# Fitting a helix to a partly oily, partly acidic surface

How can a small protein cover hydrophobic side chains while satisfying the charges right beside them? That is the problem at this site on a TIGR01244 family phosphatase from Hyphomicrobiales. Burying a nonpolar group is usually favorable, but a carboxylate or amide taken out of water needs a new partner.

Target sequence: MDIRQINDEYSVAAQITAEDVKEIKEMGFKSIVCHRPDGEAEGQPEFASVKAEAEKLGLEIRHVPFGAEGVSQDQINAFVDCLDEMPRPMLGYCRSGARSTKIYELTRHIRN

Starting minibinder, 80 residues: SEREREREEIESLLIAFAVDLYRARKRGASEGELDALRAEYARKLSRFDSEQLREVAQELADLNGGGEAADDARRFLAEQ

Structure prediction before any mutation:
């Protein structure tokens, strides 16, 4: 599993599986946010499968999905709720990590 | 390019404005507190060309869809 650290509080990854969640916890992450809509690709792990394993292992996890075509203000607000409410360090994931990087960059002026 | 960087800076500030309004409303902020946020962002955006501000704001409204924070941002720019 390939994780790219953005700063001390936020890192991004490509698509993860439920089997990856134990390693994510062992690395010290406290929360996960998925930015990938279900059904983008054949064989894509469903968010629910990752969520079930995260909750089993005591990690907070939320789904703030958006497509590669762009992000709405409602989706940005939902991600800001994650930044405000979920424990850090946080792992964002999507297909490649690019969407997770983008939404974090879009919110750079409102981060505390 | 400098033009692209300026557009990105405007975009980021308008998104921050919409987020700050969203957070404030979630906290139960008064209209006076919301007006203070509008004034703060008016000052932050005052160095940019008015036509460019309107172009970026319209683009964001078209792409990001509606919502109370987006409507506030649109109304704010109409008054500038």
């Amino acid at each position: 599993m390939d994780i790219r650290q953005i700063n001390d509080e936020y890192s991004v990854a490509a698509q993860i599986t439920a089997e990856d969640v134990k390693e994510i916890k062992e690395m010290g992450f406290k929360s996960i946010v998925c930015h990938r809509p279900d059904g983008e690709a054949e064989g894509q792990p469903e968010f629910a499968s990752v969520k079930a394993e995260a909750e089993k292992l005591g990690l907070e996890i939320r789904h703030v999905p958006f497509g590669a075509e762009g992000v709405s203000q409602d989706q940005i607000n939902a991600f800001v709720d994650c930044l405000d409410e979920m424990p850090r360090p946080m792992l964002g994931y999507c297909r490649s990590g690019a969407r997770s990087t983008k939404i974090y960059e879009l919110t750079r002026h409102i981060r505390n | 390019s400098e033009r692209e960087r300026e557009r990105e800076e405007i975009e980021s500030l308008l998104i921050a404005f919409a987020v700050d309004l969203y957070r404030a409303r979630k906290r139960g902020a008064s209209e006076g507190e919301l007006d203070a946020l509008r004034a703060e962002y008016a000052r932050k955006l005052s160095r940019f060309d008015s036509e460019q501000l309107r172009e970026v704001a319209q683009e964001l409204a078209d792409l990001n869809g509606g919502g109370e924070a987006a409507d506030d941002a649109r109304r704010f720019l109409a008054e500038q």

The binder presents mainly its first helix. Its Ile15 and Val19 cover target Ile76, Val80, Leu106 and Ile110, while its Tyr22, Arg23 and Lys26 face target Asp81, Asp84 and Glu85. All structures and binding outcomes here are computed, not measured. Each step alters the running best, initially this starting design.

## Step 1

Q: What does V19A+K26R do on the first helix?

A: Predicted binding is improved, and this becomes the running best. Val19 rested against target Val80 and Ile110, which the smaller Ala19 only grazes. Arg26 keeps the salt bridge to target Asp81 and trades Glu85 for Asp84. Binder Glu9 gains bonds to target Arg108 and His109, while binder Ser12 switches from His109 to the target's Leu106 backbone. The helix may settle differently, but neither substitution can be credited alone.

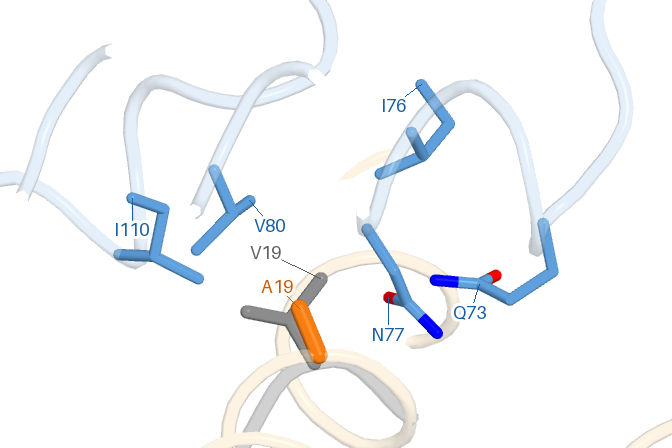
V19A, with the old side chain gray, the new one orange, and target Gln73, Val80 and Ile110 blue. In every panel, a dashed line is a polar contact in that particular model; only those that persist from model to model count as bonds in the text.

## Step 2

Q: How does I15G+R27K+G65S+G66Y fare?

A: It scores far below the running best. Ile15 covered target Ile76 and Leu106, whereas glycine hardly reaches Leu106. The binder's loop now sets Tyr66 against Ile76, but the binder shifts and its Glu9 loses its bonds. Glycine removes hydrophobic surface and tends to loosen helices, so it plausibly contributes.

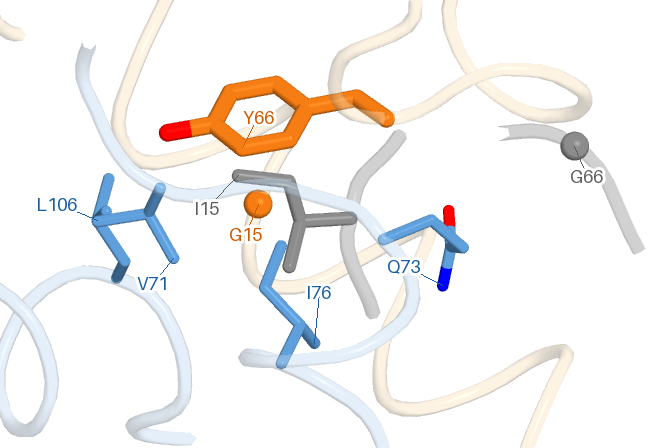
I15G and G66Y near target Val71, Ile76 and Leu106.

## Step 3

Q: What happens when A16V+A18F enlarges two alanines?

A: Predicted binding is essentially unchanged, and the pair is not kept. Val16 adds target Thr107 to its His109 and Ile110 contacts, and Phe18 meets target Gln73 as alanine did. Binder Arg23 loses a hydrogen bond and Arg26 a salt bridge, perhaps offsetting the added packing.

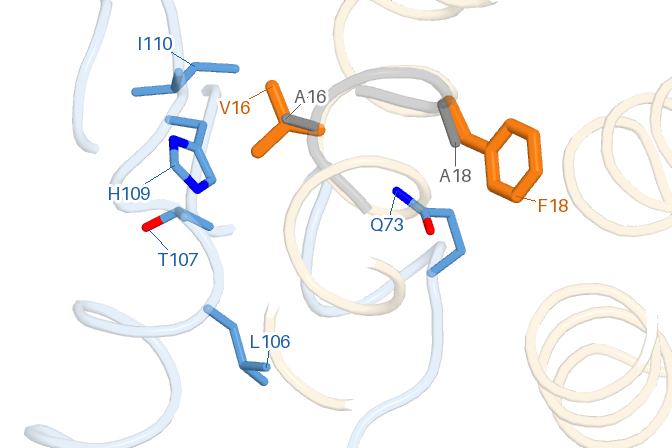
A16V and A18F with target Gln73, Thr107, His109 and Ile110.

## Step 4

Q: Where does E9S+E11L+S12N+N64H land?

A: It scores below the running best. Ser9 gives up glutamate's bonds to target Arg108 and His109, and Asn12 loses serine's hydrogen bond to the target's Leu106 backbone. On binder helix 3, His64 bonds to the backbone of target Val71 instead of Gln73. The lost polar pairings offer a likely explanation.

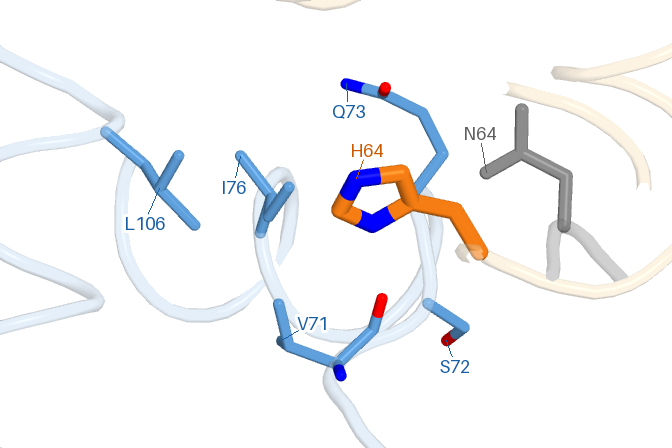
N64H beside target Val71, Ser72 and Gln73.

## Step 5

Q: E8R+R23K reverses one charge and preserves another. What follows?

A: Predicted binding is reduced. Binder position 8 skims target Arg108 either way, though now with like charge. Lys23 retains target Val80 and Asp84 but loses the hydrogen bond to the Ile110 backbone, and binder Asn64 leaves target Gln73. Arginine's broad guanidinium may serve two partners better than lysine's amine does.

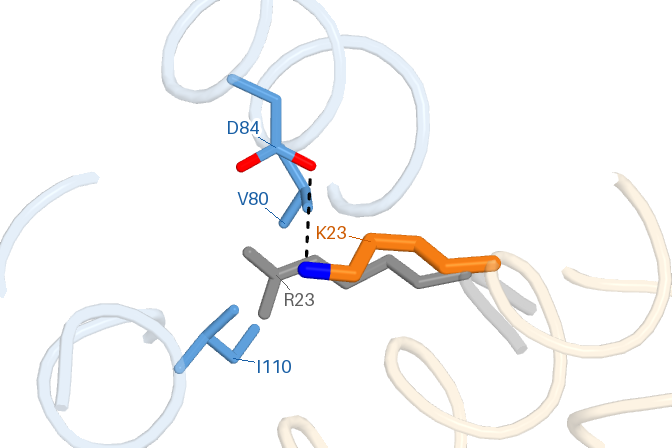
R23K facing target Val80, Asp84 and Ile110.

## Step 6

Q: What comes of E11F+I15T+Y22S+R27N?

A: Predicted binding is greatly reduced. The binder cannot be placed reliably, so its new contacts are unknown. Threonine offers target Ile76 and Leu106 less hydrophobic surface than Ile15 did, and serine is probably too short to replace Tyr22 against target Asn77 and Asp81.

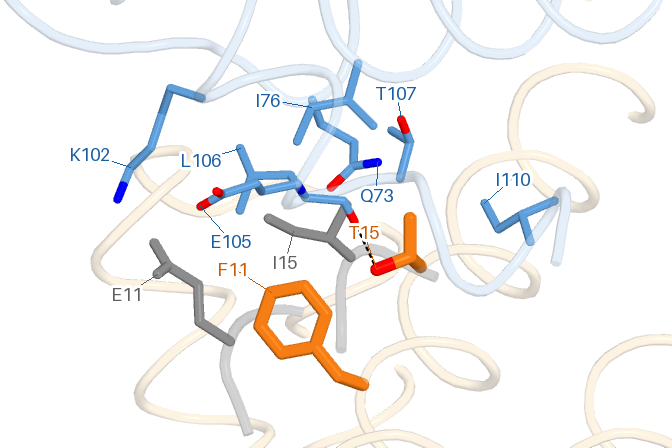
I15T and E11F near target Ile76, Lys102 and Leu106.

## Step 7

Q: How does R23F do on its own?

A: It scores far below the running best, with no dependable bound arrangement. Arg23 lay against target Val80, paired with Asp84 and donated a hydrogen bond to the Ile110 backbone. Phenylalanine could supply packing but neither polar bond, suggesting that hydrophobic contact is insufficient here.

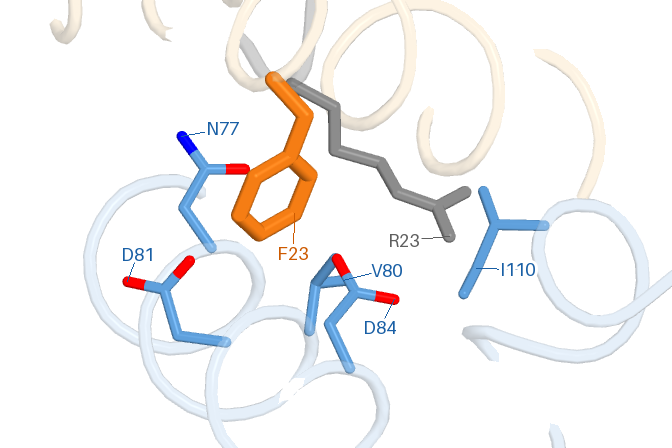
R23F overlaid on the earlier pose, with target Val80, Asp84 and Ile110.

## Step 8

Q: What is the effect of E8Q+L13G+A19K+R27N?

A: Predicted binding is sharply reduced, and the binder's placement becomes uncertain. Gly13 removes the leucine that leaned on target His109, while Lys19 puts a long, charged chain where alanine sat near target Val80 and Ile110. Either could hurt, and this step cannot separate them.

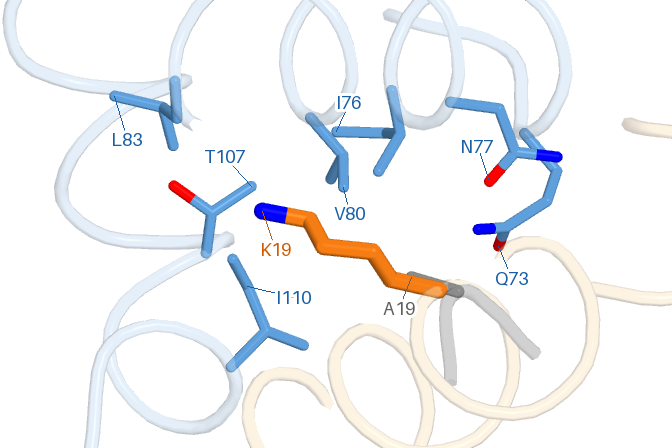
A19K overlaid on the earlier pose, among target Asn77, Val80 and Ile110.

## Step 9

Q: What about A16F+R23S?

A: The pair scores far below the running best and yields no trustworthy complex. Serine probably cannot span Arg23's distance to target Asp84, and Phe16 may crowd target His109 and Ile110, where alanine and valine both fitted.

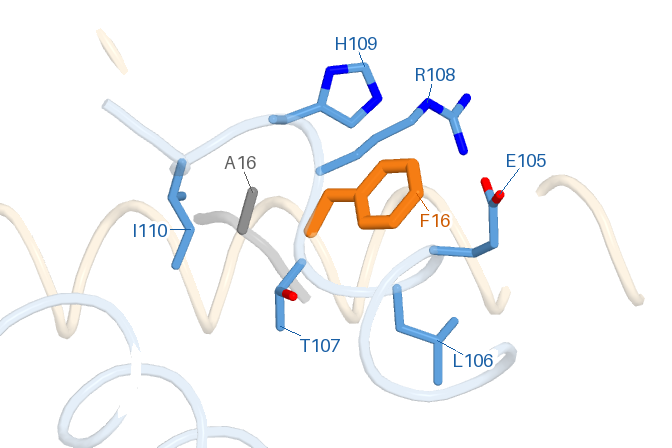
A16F beside target Leu106, His109 and Ile110.

## Step 10

Q: How does the design respond to E9Y+A18D+Y22K+R26F?

A: Predicted binding is greatly reduced, leaving no reliable contacts to inspect. Aromatic rings replace the charges that paired binder Glu9 with target Arg108 and binder Arg26 with target Asp81 and Asp84. The binder's Tyr22 ring also goes, so support is probably lost at both ends of the contact.

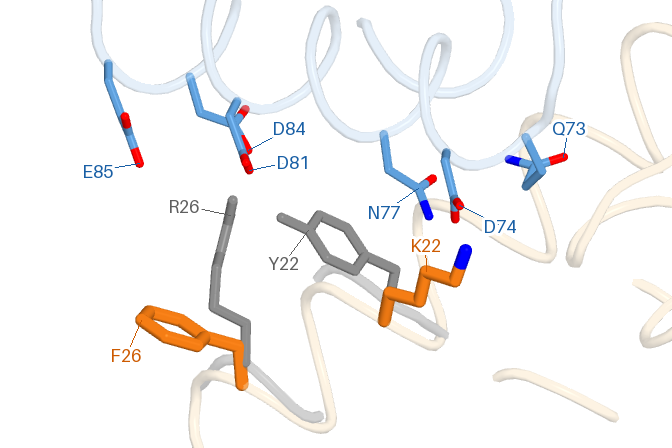
Y22K and R26F overlaid on the earlier pose, with target Asn77, Asp81 and Asp84.

## Step 11

Q: What does A19K do by itself?

A: It scores far below the running best, again without a credible docking. This substitution could therefore account for step 8. Ala19 made only light contact with target Gln73, Asn77, Val80 and Ile110, but light contact need not mean spare room. Valine and alanine both fit, so lysine's length or buried charge is the likely obstacle.

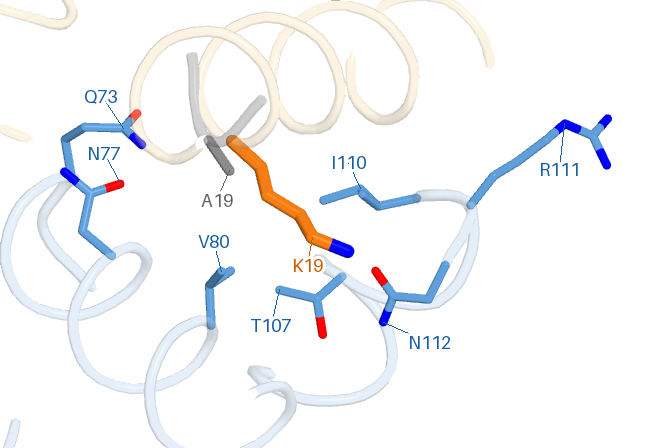
A19K among target Gln73, Asn77, Val80 and Ile110.

## Step 12

Q: Y22F removes a single hydroxyl. What is the result?

A: Predicted binding is reduced. The ring still lies on target Asn77, but its hydrogen bond and packing with Asp81 disappear. Binder Arg23, Arg26 and Asn64 also lose bonds, although binder Gly66 gains one to target Asp74. The hydroxyl may help hold the wider interface in register.

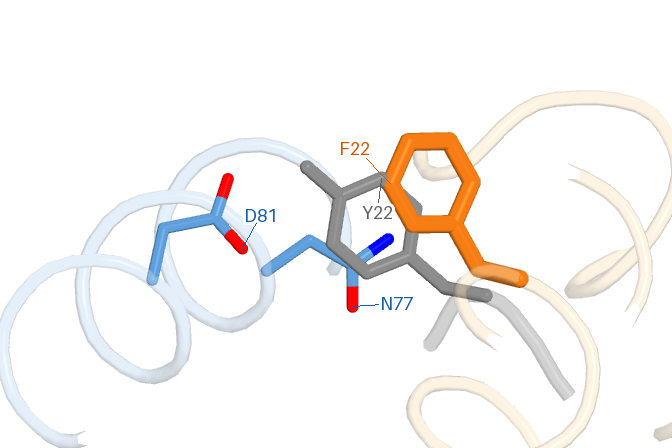
Y22F beside target Asn77 and Asp81.

## Step 13

Q: Where does R23T leave the design?

A: It scores far below the running best, and no convincing complex emerges. Threonine is polar, but short and uncharged. Together with the lysine, phenylalanine and serine variants, this suggests that linking target Asp84 to the Ile110 backbone takes reach, positive charge and several hydrogen bond donors.

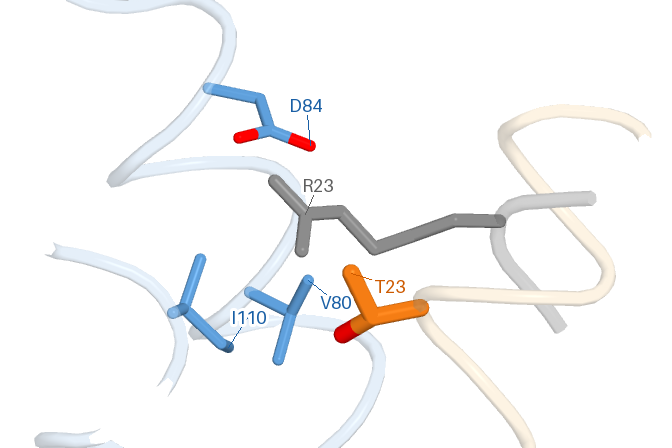
R23T facing target Val80, Asp84 and Ile110.

## Step 14

Q: What does A73Y do on the binder's fourth helix?

A: Predicted binding is greatly improved, giving a new running best. Binder Ala73 had no persistent target contact, whereas Tyr73 hydrogen bonds to target Gln73. Tyrosine's length apparently lets another helix reach this amide, which can both donate and accept hydrogen bonds. The gain comes even though binder Arg26 loses its bridge to target Asp84.

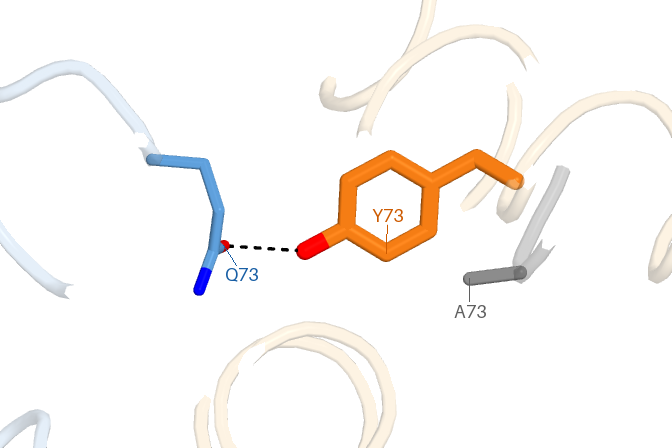
Binder substitution A73Y with target Gln73.

## Step 15

Q: How does L13Q+D20S+R26K+R47Q compare?

A: It scores above the running best and is carried forward. Gln13 rests on target His109 as leucine did, Ser20 brushes target Ile110 as aspartate did, and Lys26 bridges target Asp81 and Glu85 as arginine did. Position 47, on binder helix 2, still has no lasting contact, and binder Arg23 loses its packing against target Val80. These contacts do not explain the gain.

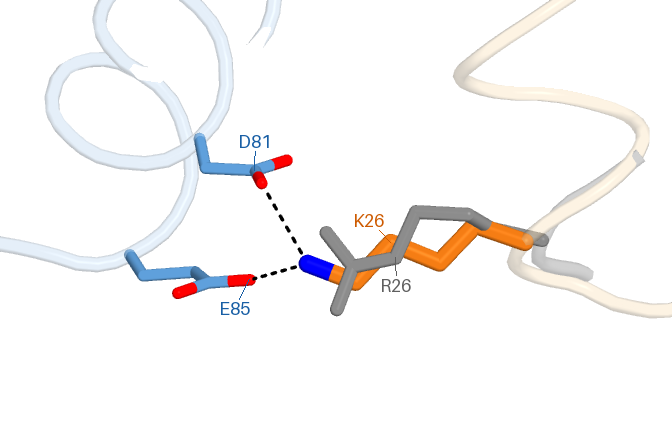
R26K facing target Asp81 and Glu85.

## Step 16

Q: What follows from E9H+I15N+Y22K+L63M?

A: Predicted binding is sharply reduced, and the bound geometry is unresolved. Asn15 offers a polar amide where isoleucine met target Ile76 and Leu106. His9 lacks glutamate's charge for target Arg108, and Lys22 lacks the ring that covered target Asn77. Any of these may contribute.

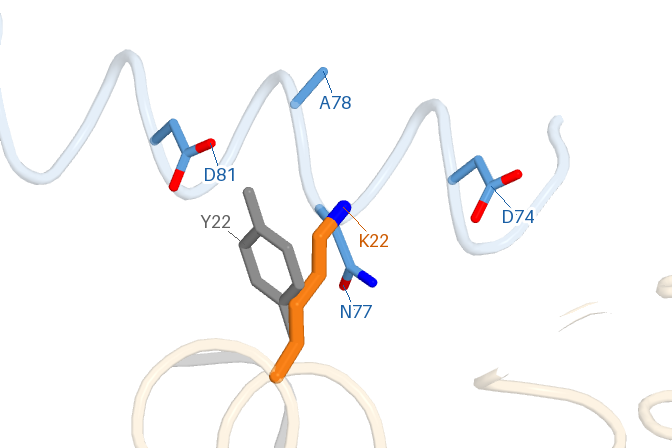
Y22K overlaid on the earlier pose, near target Asn77 and Asp81.

## Step 17

Q: What does Q13M+A16R bring?

A: It scores below the running best. Where Ala16 sat against target His109 and Ile110, Arg16 keeps Ile110 and bonds to the target backbone at Glu105 and Leu106. However, Met13 leaves target His109, and binder Glu9 loses both target Arg108 and His109. The new bonds seem not to repay those lost.

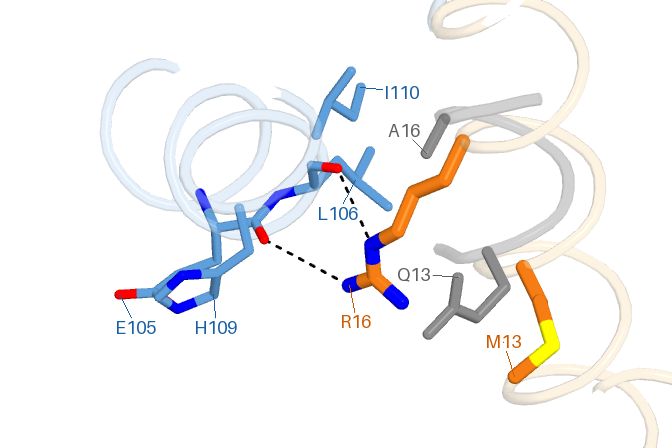
A16R and Q13M with target Glu105, Leu106, His109 and Ile110.

## What this target wants

The overall best design comes from step 15 and scores far above the start, with a confidently predicted interface. It carries L13Q+V19A+D20S+R47Q+A73Y, position 26 having returned to lysine.

Final sequence: SEREREREEIESQLIAFAASLYRARKRGASEGELDALRAEYARKLSQFDSEQLREVAQELADLNGGGEAADDYRRFLAEQ

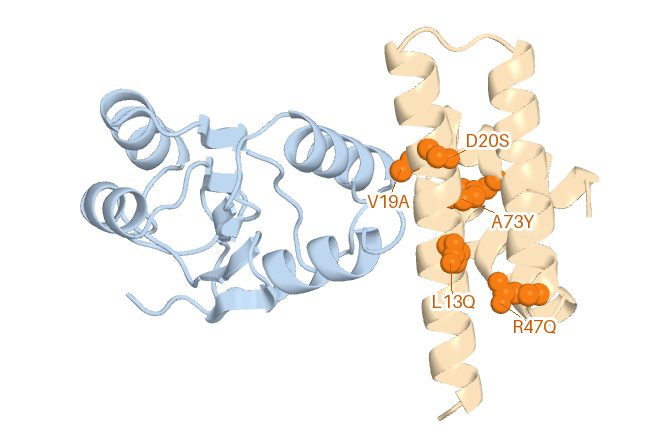
The final complex, with the target pale blue, the binder pale orange and side chains that differ from the start as orange spheres.

The predictions favor a first helix with a compact nonpolar center: Ile15 against target Ile76 and Leu106, and small residues at 16 and 19 beside target Ile110. Toward the acidic patch, they favor Tyr22 with its hydroxyl on target Asp81, Arg23 linking target Asp84 to the Ile110 backbone, and lysine or arginine at 26. At the other end, binder Glu9 pairs with target Arg108 and His109, though it is never varied alone. The clearest single gain is a tyrosine at binder position 73 that reaches target Gln73.

The predictions argue against lysine at binder position 19, replacing Arg23 or removing the Tyr22 hydroxyl. Less certainly, because other substitutions accompany them, they also disfavor glycine or polar residues at 15 and large side chains at 16.